# Substitutions in a nanobody designed against RsbW

A tyrosine projects from a helix of the bacterial serine/threonine-protein kinase RsbW, beside a patch of leucines and an isoleucine bordered by polar residues. The nanobody described here is modelled against this site. Every structure is computed, and every verdict on binding comes from assessing those modelled interfaces, with nothing measured.

The target sequence: MSQNRINLEIEIPTQTRYLGLIGNIGEQLARDLSGYAGDHDLLAYTLNLVLTEALSNVMKYAGSENQILRVCINIEADTLSIQVHDQGRGFDLDKLPSTEPESLSERGRGIFIMRQLMDSVDYRKTEAGNVLEMKKKLA

The starting nanobody: QLQLVESGGGLVQAGGSMRLSCAASGFNFIIFMGWHRQAPGKQRELVAKIVDIITNYDDSVKGRFTISRDNTKNTVYLQMNSLKVEDTAVYYCAALDFPKKGAEFYWGQGTQVTVSS

Here is the predicted structure of the unmutated complex.
Amino acid sequence: MSQNRINLEIEIPTQTRYLGLIGNIGEQLARDLSGYAGDHDLLAYTLNLVLTEALSNVMKYAGSENQILRVCINIEADTLSIQVHDQGRGFDLDKLPSTEPESLSERGRGIFIMRQLMDSVDYRKTEAGNVLEMKKKLA
Amino acid sequence: QLQLVESGGGLVQAGGSMRLSCAASGFNFIIFMGWHRQAPGKQRELVAKIVDIITNYDDSVKGRFTISRDNTKNTVYLQMNSLKVEDTAVYYCAALDFPKKGAEFYWGQGTQVTVSS
């Protein structure tokens, strides 16, 4: 029933020390989300994990060292959308491993996790830079 | 079947140390793990968590507790040092599992930690 819109935009340096902060912001957003009928704990940990893995992959592969990343979290009409904008060289998401990893240290586990948790995962180059976009239907 | 089994709790004097273990069985892999605690008459609260490689701690335990993971044993640990009477609680581990699609969140049964003065 709710038609509330949430739009959060965050800019951080491309440094792994900020991954925990962004993950925790996503987690708290999920815990405070009004009108959500699902499991708030599951959503909170989903957002934390997805944000952490998305940022880690962009920081690792996009060639965006010493730049600013822009993270956008939007909830509208029961759709959660997360975008990570970078100004690096980018990478080809489809060329990274995305099958279930045998251990946590295996390359490509972040892609697998994002695809498990979100309904869609896309990374595209635009005139304004690169965008990693993930969407999840909440209802 | 998927299970999280905590162990290592018990009685310890204030200032002492204790290590809790959480063995995960049936999970594909452990990437998100949290330790929570619930003291009598209080709400369950997060104590420490590990998300991929990032660890976070509640302010009340920062510097005293350490969360860690052994992927070869599919086990996570909570090393608790400089224990205080206020740390007395039932400690629960929680983890995400990744079945064929989506993710599922699981809790352990809990282990009692009692810190005496």
């Amino acid at each position: 029933m709710s038609q509330n819109r949430i739009n959060l935009e965050i800019e951080i340096p491309t440094q792994t020390r900020y991954l925990g902060l962004i993950g925790n912001i996503g987690e708290q957003l999920a815990r405070d989300l009004s009108g959500y009928a699902g499991d708030h704990d599951l959503l909170a940990y989903t957002l934390n994990l997805v944000l952490t893995e998305a940022l880690s992959n962009v920081m690792k592969y996009a060639g965006s060292e010493n730049q600013i990343l822009r993270v956008c979290i939007n909830i509208e009409a029961d759709t959660l959308s997360i975008q990570v904008h970078d100004q690096g060289r980018g990478f080809d998401l489809d060329k990274l491993p995305s099958t279930e990893p045998e251990s946590l240290s295996e390359r490509g586990r972040g892609i697998f996790i994002m695809r498990q948790l979100m309904d869609s995962v896309d990374y595209r180059k635009t005139e304004a830079g690169n965008v990693l976009e993930m969407k999840k239907k909440l209802a | 079947q998927l299970q999280l089994v905590e162990s290592g709790g018990g009685l310890v004097q204030a200032g002492g140390s204790m290590r809790l273990s959480c063995a995960a069985s049936g999970f594909n892999f452990i990437i998100f793990m949290g330790w929570h605690r619930q003291a009598p008459g209080k709400q369950r609260e997060l104590v420490a968590k590990i998300v991929d490689i990032i660890t976070n701690y509640d302010d009340s335990v920062k510097g005293r507790f350490t969360i860690s993971r052994d992927n070869t044993k599919n086990t996570v640990y909570l090393q608790m040092n400089s224990l205080k009477v206020e740390d007395t609680a039932v400690y629960y581990c929680a983890a995400l599992d990744f079945p064929k699609k989506g993710a599922e969140f699981y809790w352990g049964q809990g282990t009692q930690v009692t810190v005496s003065s």

Residues are numbered sequentially along each chain, without an antibody numbering scheme. All substitutions are in the nanobody, and each variant is compared with the baseline, the best design up to that point.

1. What happens with V51T and L96V? In CDR2, Val51 rests against the target's Asn48, Leu49 and Thr52, while Leu96 in CDR3 only grazes target Leu42, Tyr45 and Leu49. The variant is predicted to bind worse, and the starting design remains the baseline. No reliable complex emerges, but a hydroxyl at position 51 may be costly to bury, and valine at 96 has less reach.

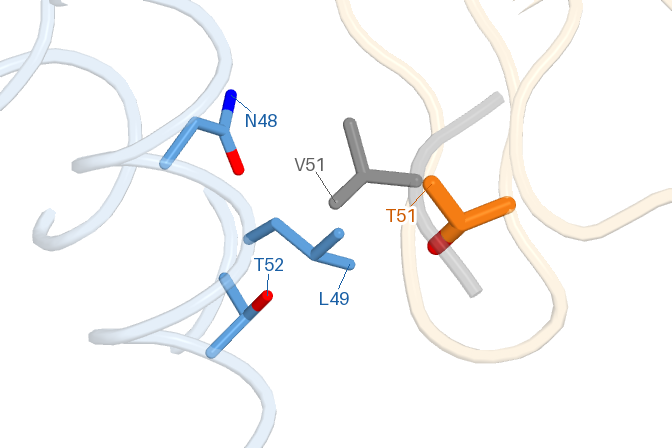
V51T beside target Asn48, Leu49 and Thr52, with the old side chain gray, the new one orange and target residues blue. Here and below, any dashes link polar atoms that lie close in one sampled model; a bond that most other predictions lack is treated as absent in the text.

2. How do I31A and F98L fare? Ile31 in CDR1 touches target Leu49, Leu104 and Ile113, and Phe98 in CDR3 meets target Leu49, Ile113, Gln116 and Leu117. The calculation disfavors the pair, which is dropped. The nanobody's placement is uncertain, though shrinking both side chains plausibly leaves their shared hydrophobic patch underfilled.

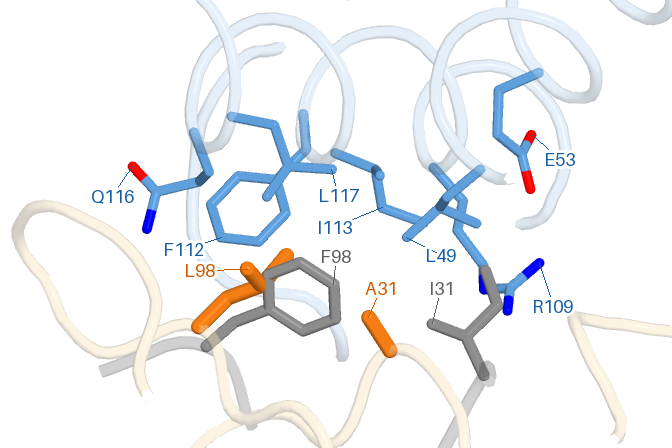
I31A and F98L near target Leu49, Ile113, Gln116 and Leu117.

3. What follows from P99V and A103G in CDR3? The backbone of Pro99 hydrogen-bonds to target Gln116, and Ala103 brushes target Leu42 and Leu117. This variant is expected to be a much stronger binder and becomes the baseline. Val99 keeps the bond and Gly103 makes only light contact. Elsewhere, nanobody Leu96 settles against target Tyr45 and Leu49, and nanobody Phe32 also reaches that leucine, although the binder's Phe29 and Phe98 shed some packing. A freer backbone may let the loop seat better, but neither substitution can be credited alone.

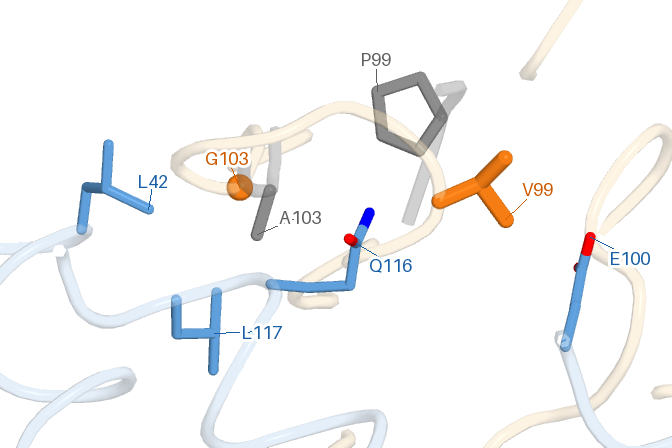
P99V and A103G with target Leu42, Glu100, Gln116 and Leu117.

4. What if V51T is paired with L96W? Val51 contacts target Asn48, Leu49 and Thr52, and Leu96 now lies against target Tyr45, Leu49 and Leu117. The combination is predicted to be very damaging and is set aside. It yields no dependable binding geometry. Tryptophan may be too large for the space, although V51T, common to this variant and the first, could also be responsible.

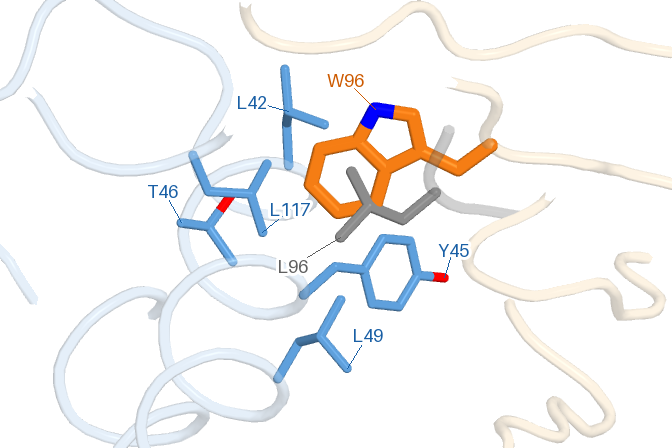
L96W among target Leu42, Tyr45, Leu49 and Leu117.

5. What does F32M do by itself? The ring of Phe32 in CDR1 spans target Tyr45, Asn48 and Leu49. Predicted binding is far worse, so the baseline keeps phenylalanine. Of those partners, Met32 retains only Tyr45. Nanobody Lys49 also loses its hydrogen bond to target Asn24, and nanobody Val51 parts from target Asn48 and Thr52. In this sequence context, the ring may help keep CDR2 seated.

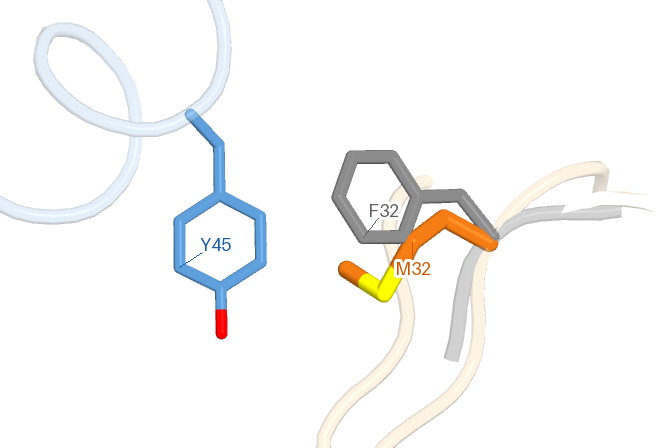
F32M beside target Tyr45, with the earlier binder superimposed on the variant's pose.

6. Where do N56L and G102L lead? Asn56 in CDR2 hydrogen-bonds to target Asn24, and Gly102 in CDR3 bonds backbone to backbone with target Gln116. The variant is strongly disfavored by the calculation and goes no further. Its contacts cannot be read with confidence. Leucine's side chain cannot supply the bond at 56, and at 102 it may resist a backbone shape that glycine adopts easily.

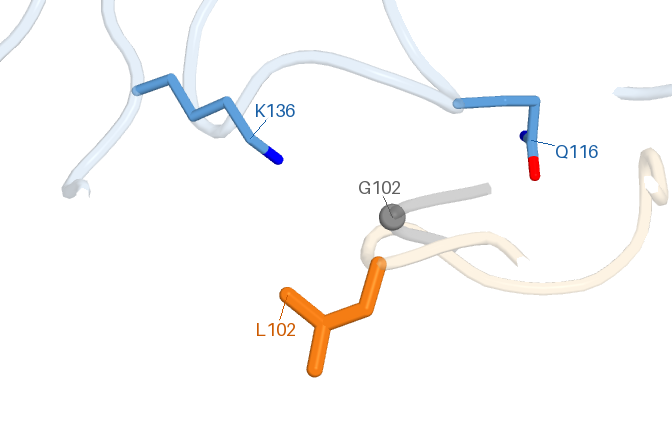
G102L near target Gln116 and Lys136.

7. How does N56D compare? It puts a carboxylate in place of the amide of Asn56, a hydrogen-bond partner of target Asn24. The substitution is predicted to be advantageous and joins the baseline. Asp56 preserves the bond, and nanobody Phe29 gains contact with target Glu102. A charged acceptor may suit the target's amide better, or help position nanobody Lys49, which bonds to the same asparagine.

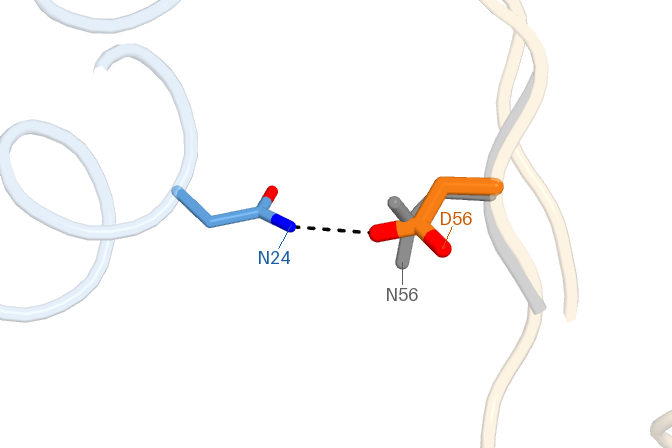
N56D next to target Asn24.

8. What comes of I54V with K101H? Ile54 in CDR2 leans on target Leu19, while Lys101 in CDR3 lies along target Gln116 and hydrogen-bonds to the backbone of target Arg115 and Met118. A much weaker binder is expected, and the baseline stands. The modelled complex is unreliable, but histidine probably lacks the reach to replace lysine's bonds, and valine offers the leucine less surface.

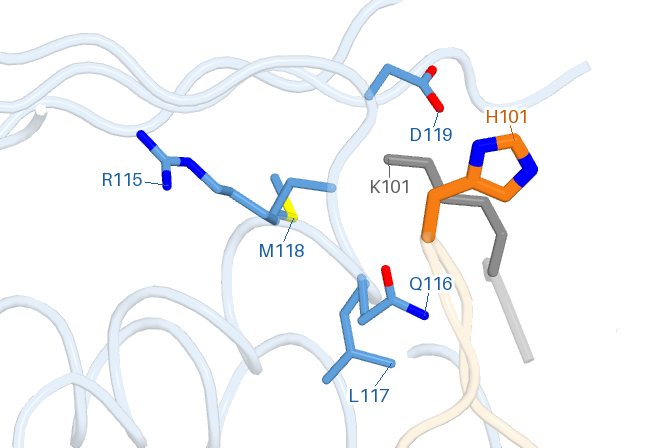
K101H superimposed on the earlier design's pose, beside target Arg115, Gln116 and Met118.

9. What is the effect of F32V and G102P? Phe32 covers target Tyr45, Asn48 and Leu49, and Gly102 shares a backbone bond with target Gln116. The pair is predicted to be tolerated, with little net change, and is not carried forward. Val32 still touches target Tyr45 and Leu49, whereas Pro102, which has no backbone NH, makes no lasting contact. New packing, including nanobody Phe98 on target Leu49 and nanobody Trp107 on target Asp41, may offset the losses here and elsewhere.

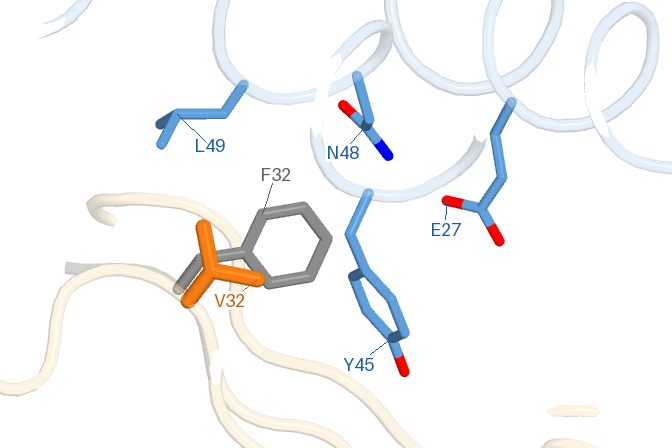
F32V with target Glu27, Tyr45, Asn48 and Leu49.

10. How does the design respond to D56A and L96F? Asp56 bonds to target Asn24, and Leu96 fits against target Tyr45, Leu49 and Leu117. The variant is predicted to bind far worse and is discarded. Ala56 loses hold of the target, while Phe96 keeps leucine's partners and adds target Leu42. The binder's Phe29, Phe32 and Val51 all give up some packing. The missing bond, a ring that pushes its neighbours away, or both could be the cause.

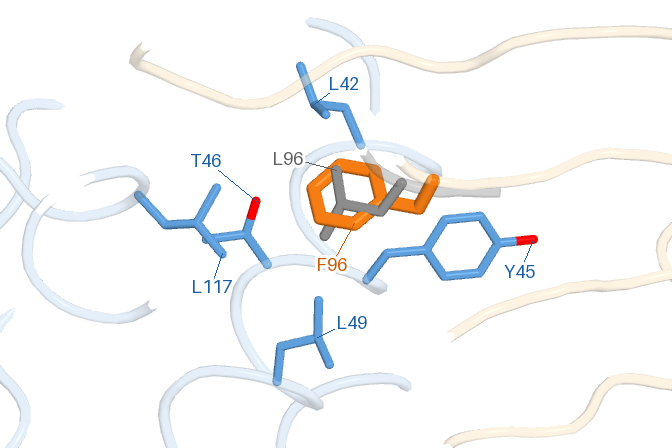
L96F among target Leu42, Tyr45, Leu49 and Leu117.

11. Do E104S and F105K in CDR3 make a difference? Glu104 only skims target Leu42, and Phe105 sits against target Asp41, Leu42 and Tyr45. Predicted binding is about the same, leaving the baseline in place. Ser104 stays marginal, while Lys105 keeps contact with target Tyr45 and forms salt bridges with target Asp39 and Asp41. At this acidic edge, charge pairing seems able to stand in for aromatic packing.

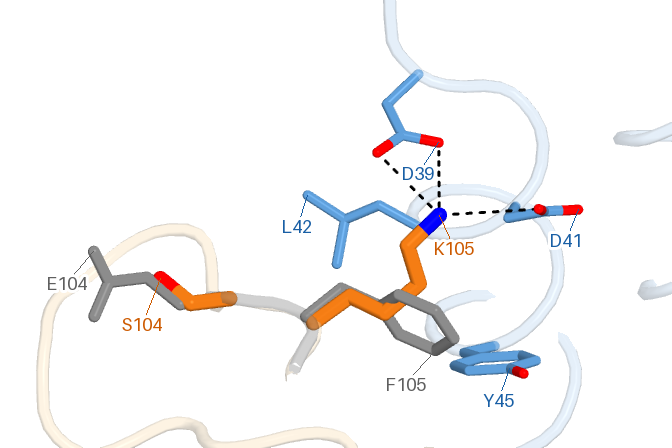
E104S and F105K near target Asp39, Asp41, Leu42 and Tyr45.

12. What about I30F and F32E in CDR1? Ile30 has only glancing contact with target Leu104, whereas Phe32 lies across target Tyr45, Asn48 and Leu49. The calculation heavily disfavors this variant, so neither substitution is kept. No trustworthy arrangement is found. Burying a carboxylate beside the target's tyrosine and leucine is a likely penalty, though the added bulk at 30 may contribute.

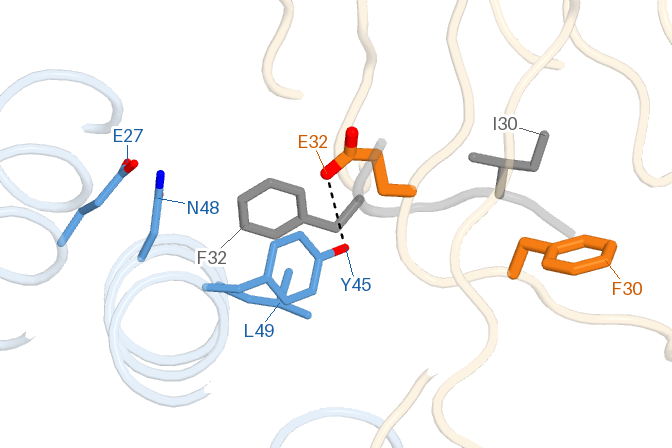
I30F and F32E with target Glu27, Tyr45, Asn48 and Leu49.

13. How does F98L behave alongside I31E? Ile31 contacts target Leu49, Leu104, Arg109 and Ile113. Phe98 meets target Phe112, Ile113 and Leu117, and its backbone bonds to target Gln116. The result is expected to be a far weaker binder and is not retained. Glu31 forms a salt bridge with target Arg109 but leaves target Leu49 and Leu104, and Leu98 no longer reaches target Phe112. Nanobody Asn28 also loses its bond to target Glu100. The new charge pair apparently cannot repay the lost contacts.

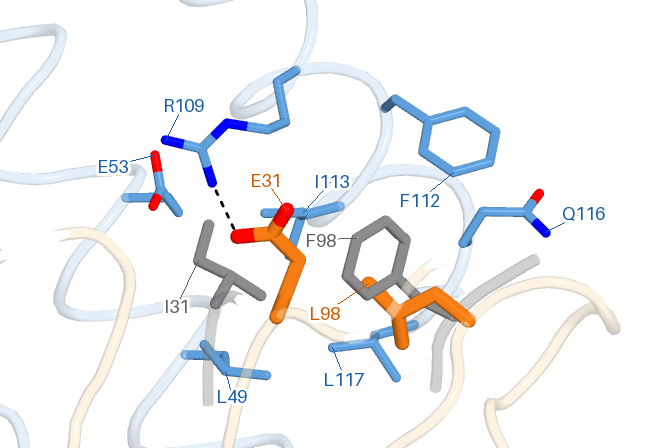
I31E and F98L beside target Leu49, Arg109, Phe112 and Ile113.

14. What happens when F32M accompanies F98P? Phe32 rests on target Tyr45, Asn48 and Leu49, and Phe98 on target Phe112, Ile113 and Leu117, with a backbone bond to target Gln116. The calculation favors the pair, and both enter the baseline. Met32 keeps all of the ring's partners, while Pro98 holds only target Ile113 and Leu117. The backbone of nanobody Gly34 gains a bond to target Tyr45, and framework Arg69 reaches target Leu104. Since F32M alone is strongly disfavored in variant 5, its fit appears to depend on context, perhaps a loop reshaped by Pro98 or the Asp56 now present.

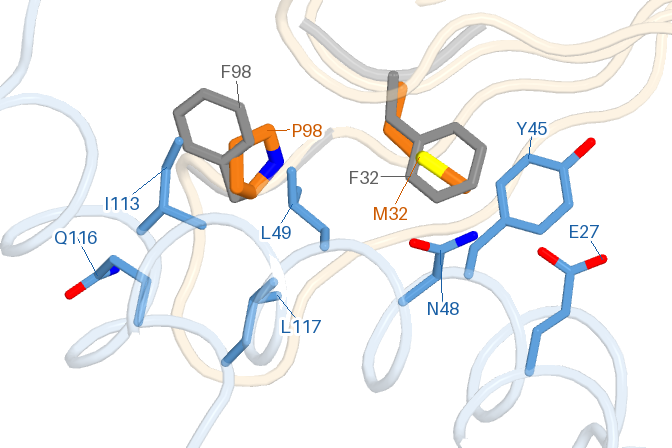
F32M and F98P with target Tyr45, Asn48, Leu49, Ile113 and Leu117.

15. What do K101H and G103A do together? Lys101 touches target Gln116 and bonds to the backbone of target Arg115 and Met118, while Gly103 lightly brushes target Leu42, Gln116 and Leu117. The substitutions are predicted to be highly damaging and are left behind. The nanobody docks differently, with His101 making no stable contact and Ala103 grazing target Leu49 and Ile113. Losing lysine's bonds may release the loop, or restoring alanine may alter its shape.

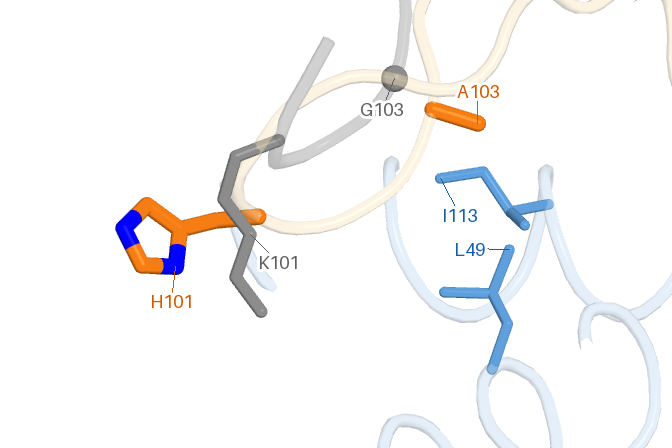
K101H and G103A near target Leu49 and Ile113, with the earlier binder superimposed on the variant's pose.

16. How do G103M and E104R turn out? Both original residues lie at the fringe of target Leu42, with Gly103 also near target Gln116 and Leu117. The variant is predicted to bind much worse, and the baseline is unchanged. It has no convincing placement, and such faint original contacts do not explain why. The loop may need glycine's flexibility or small size, though the charge reversal could also matter.

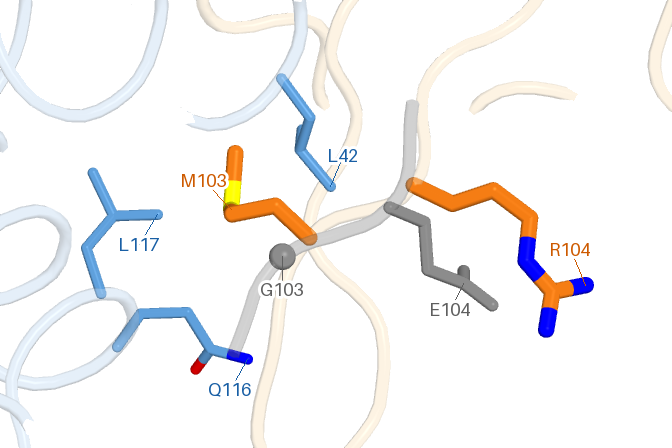
G103M and E104R beside target Leu42, Gln116 and Leu117.

The best design overall is variant 14, which carries F32M, N56D, F98P, P99V and A103G. It is predicted to bind far better than the starting nanobody, and its interface is modelled with confidence.

Its sequence: QLQLVESGGGLVQAGGSMRLSCAASGFNFIIMMGWHRQAPGKQRELVAKIVDIITDYDDSVKGRFTISRDNTKNTVYLQMNSLKVEDTAVYYCAALDPVKKGGEFYWGQGTQVTVSS

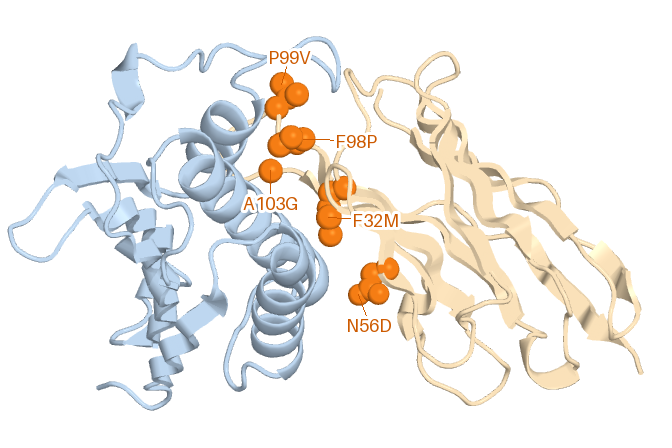
The final complex, with the target pale blue, the nanobody pale orange and side chains that differ from the start as orange spheres.

The predictions favor a binder that covers the target's Tyr45, Leu49, Leu104, Ile113 and Leu117 with nonpolar side chains of moderate size. The nanobody's Ile31, Met32, Val51, Leu96 and Pro98 supply much of this cover, while its His36 and the backbone of its Gly34 hydrogen-bond to the tyrosine. Binder positions 32 and 98 are best chosen together, since methionine is favored only in the variant that also has proline at 98.

Around this core, the favored design has polar anchors. Its Asp56 and Lys49 engage target Asn24, its Asp52 pairs with target Arg109, and its long Lys101 reaches the target backbone at Arg115 and Met118. CDR3 fares best in the models with Val99 and Gly103 together, and position 105 accepts phenylalanine or, alongside Ser104, lysine facing the target's aspartates.

The calculations argue against acidic residues at binder positions 31 and 32, threonine at 51, aromatic bulk at 96, nonpolar residues at 56, histidine at 101 and larger residues at 103. Each of these cautions rests on paired substitutions, so the blame for any single one remains an inference.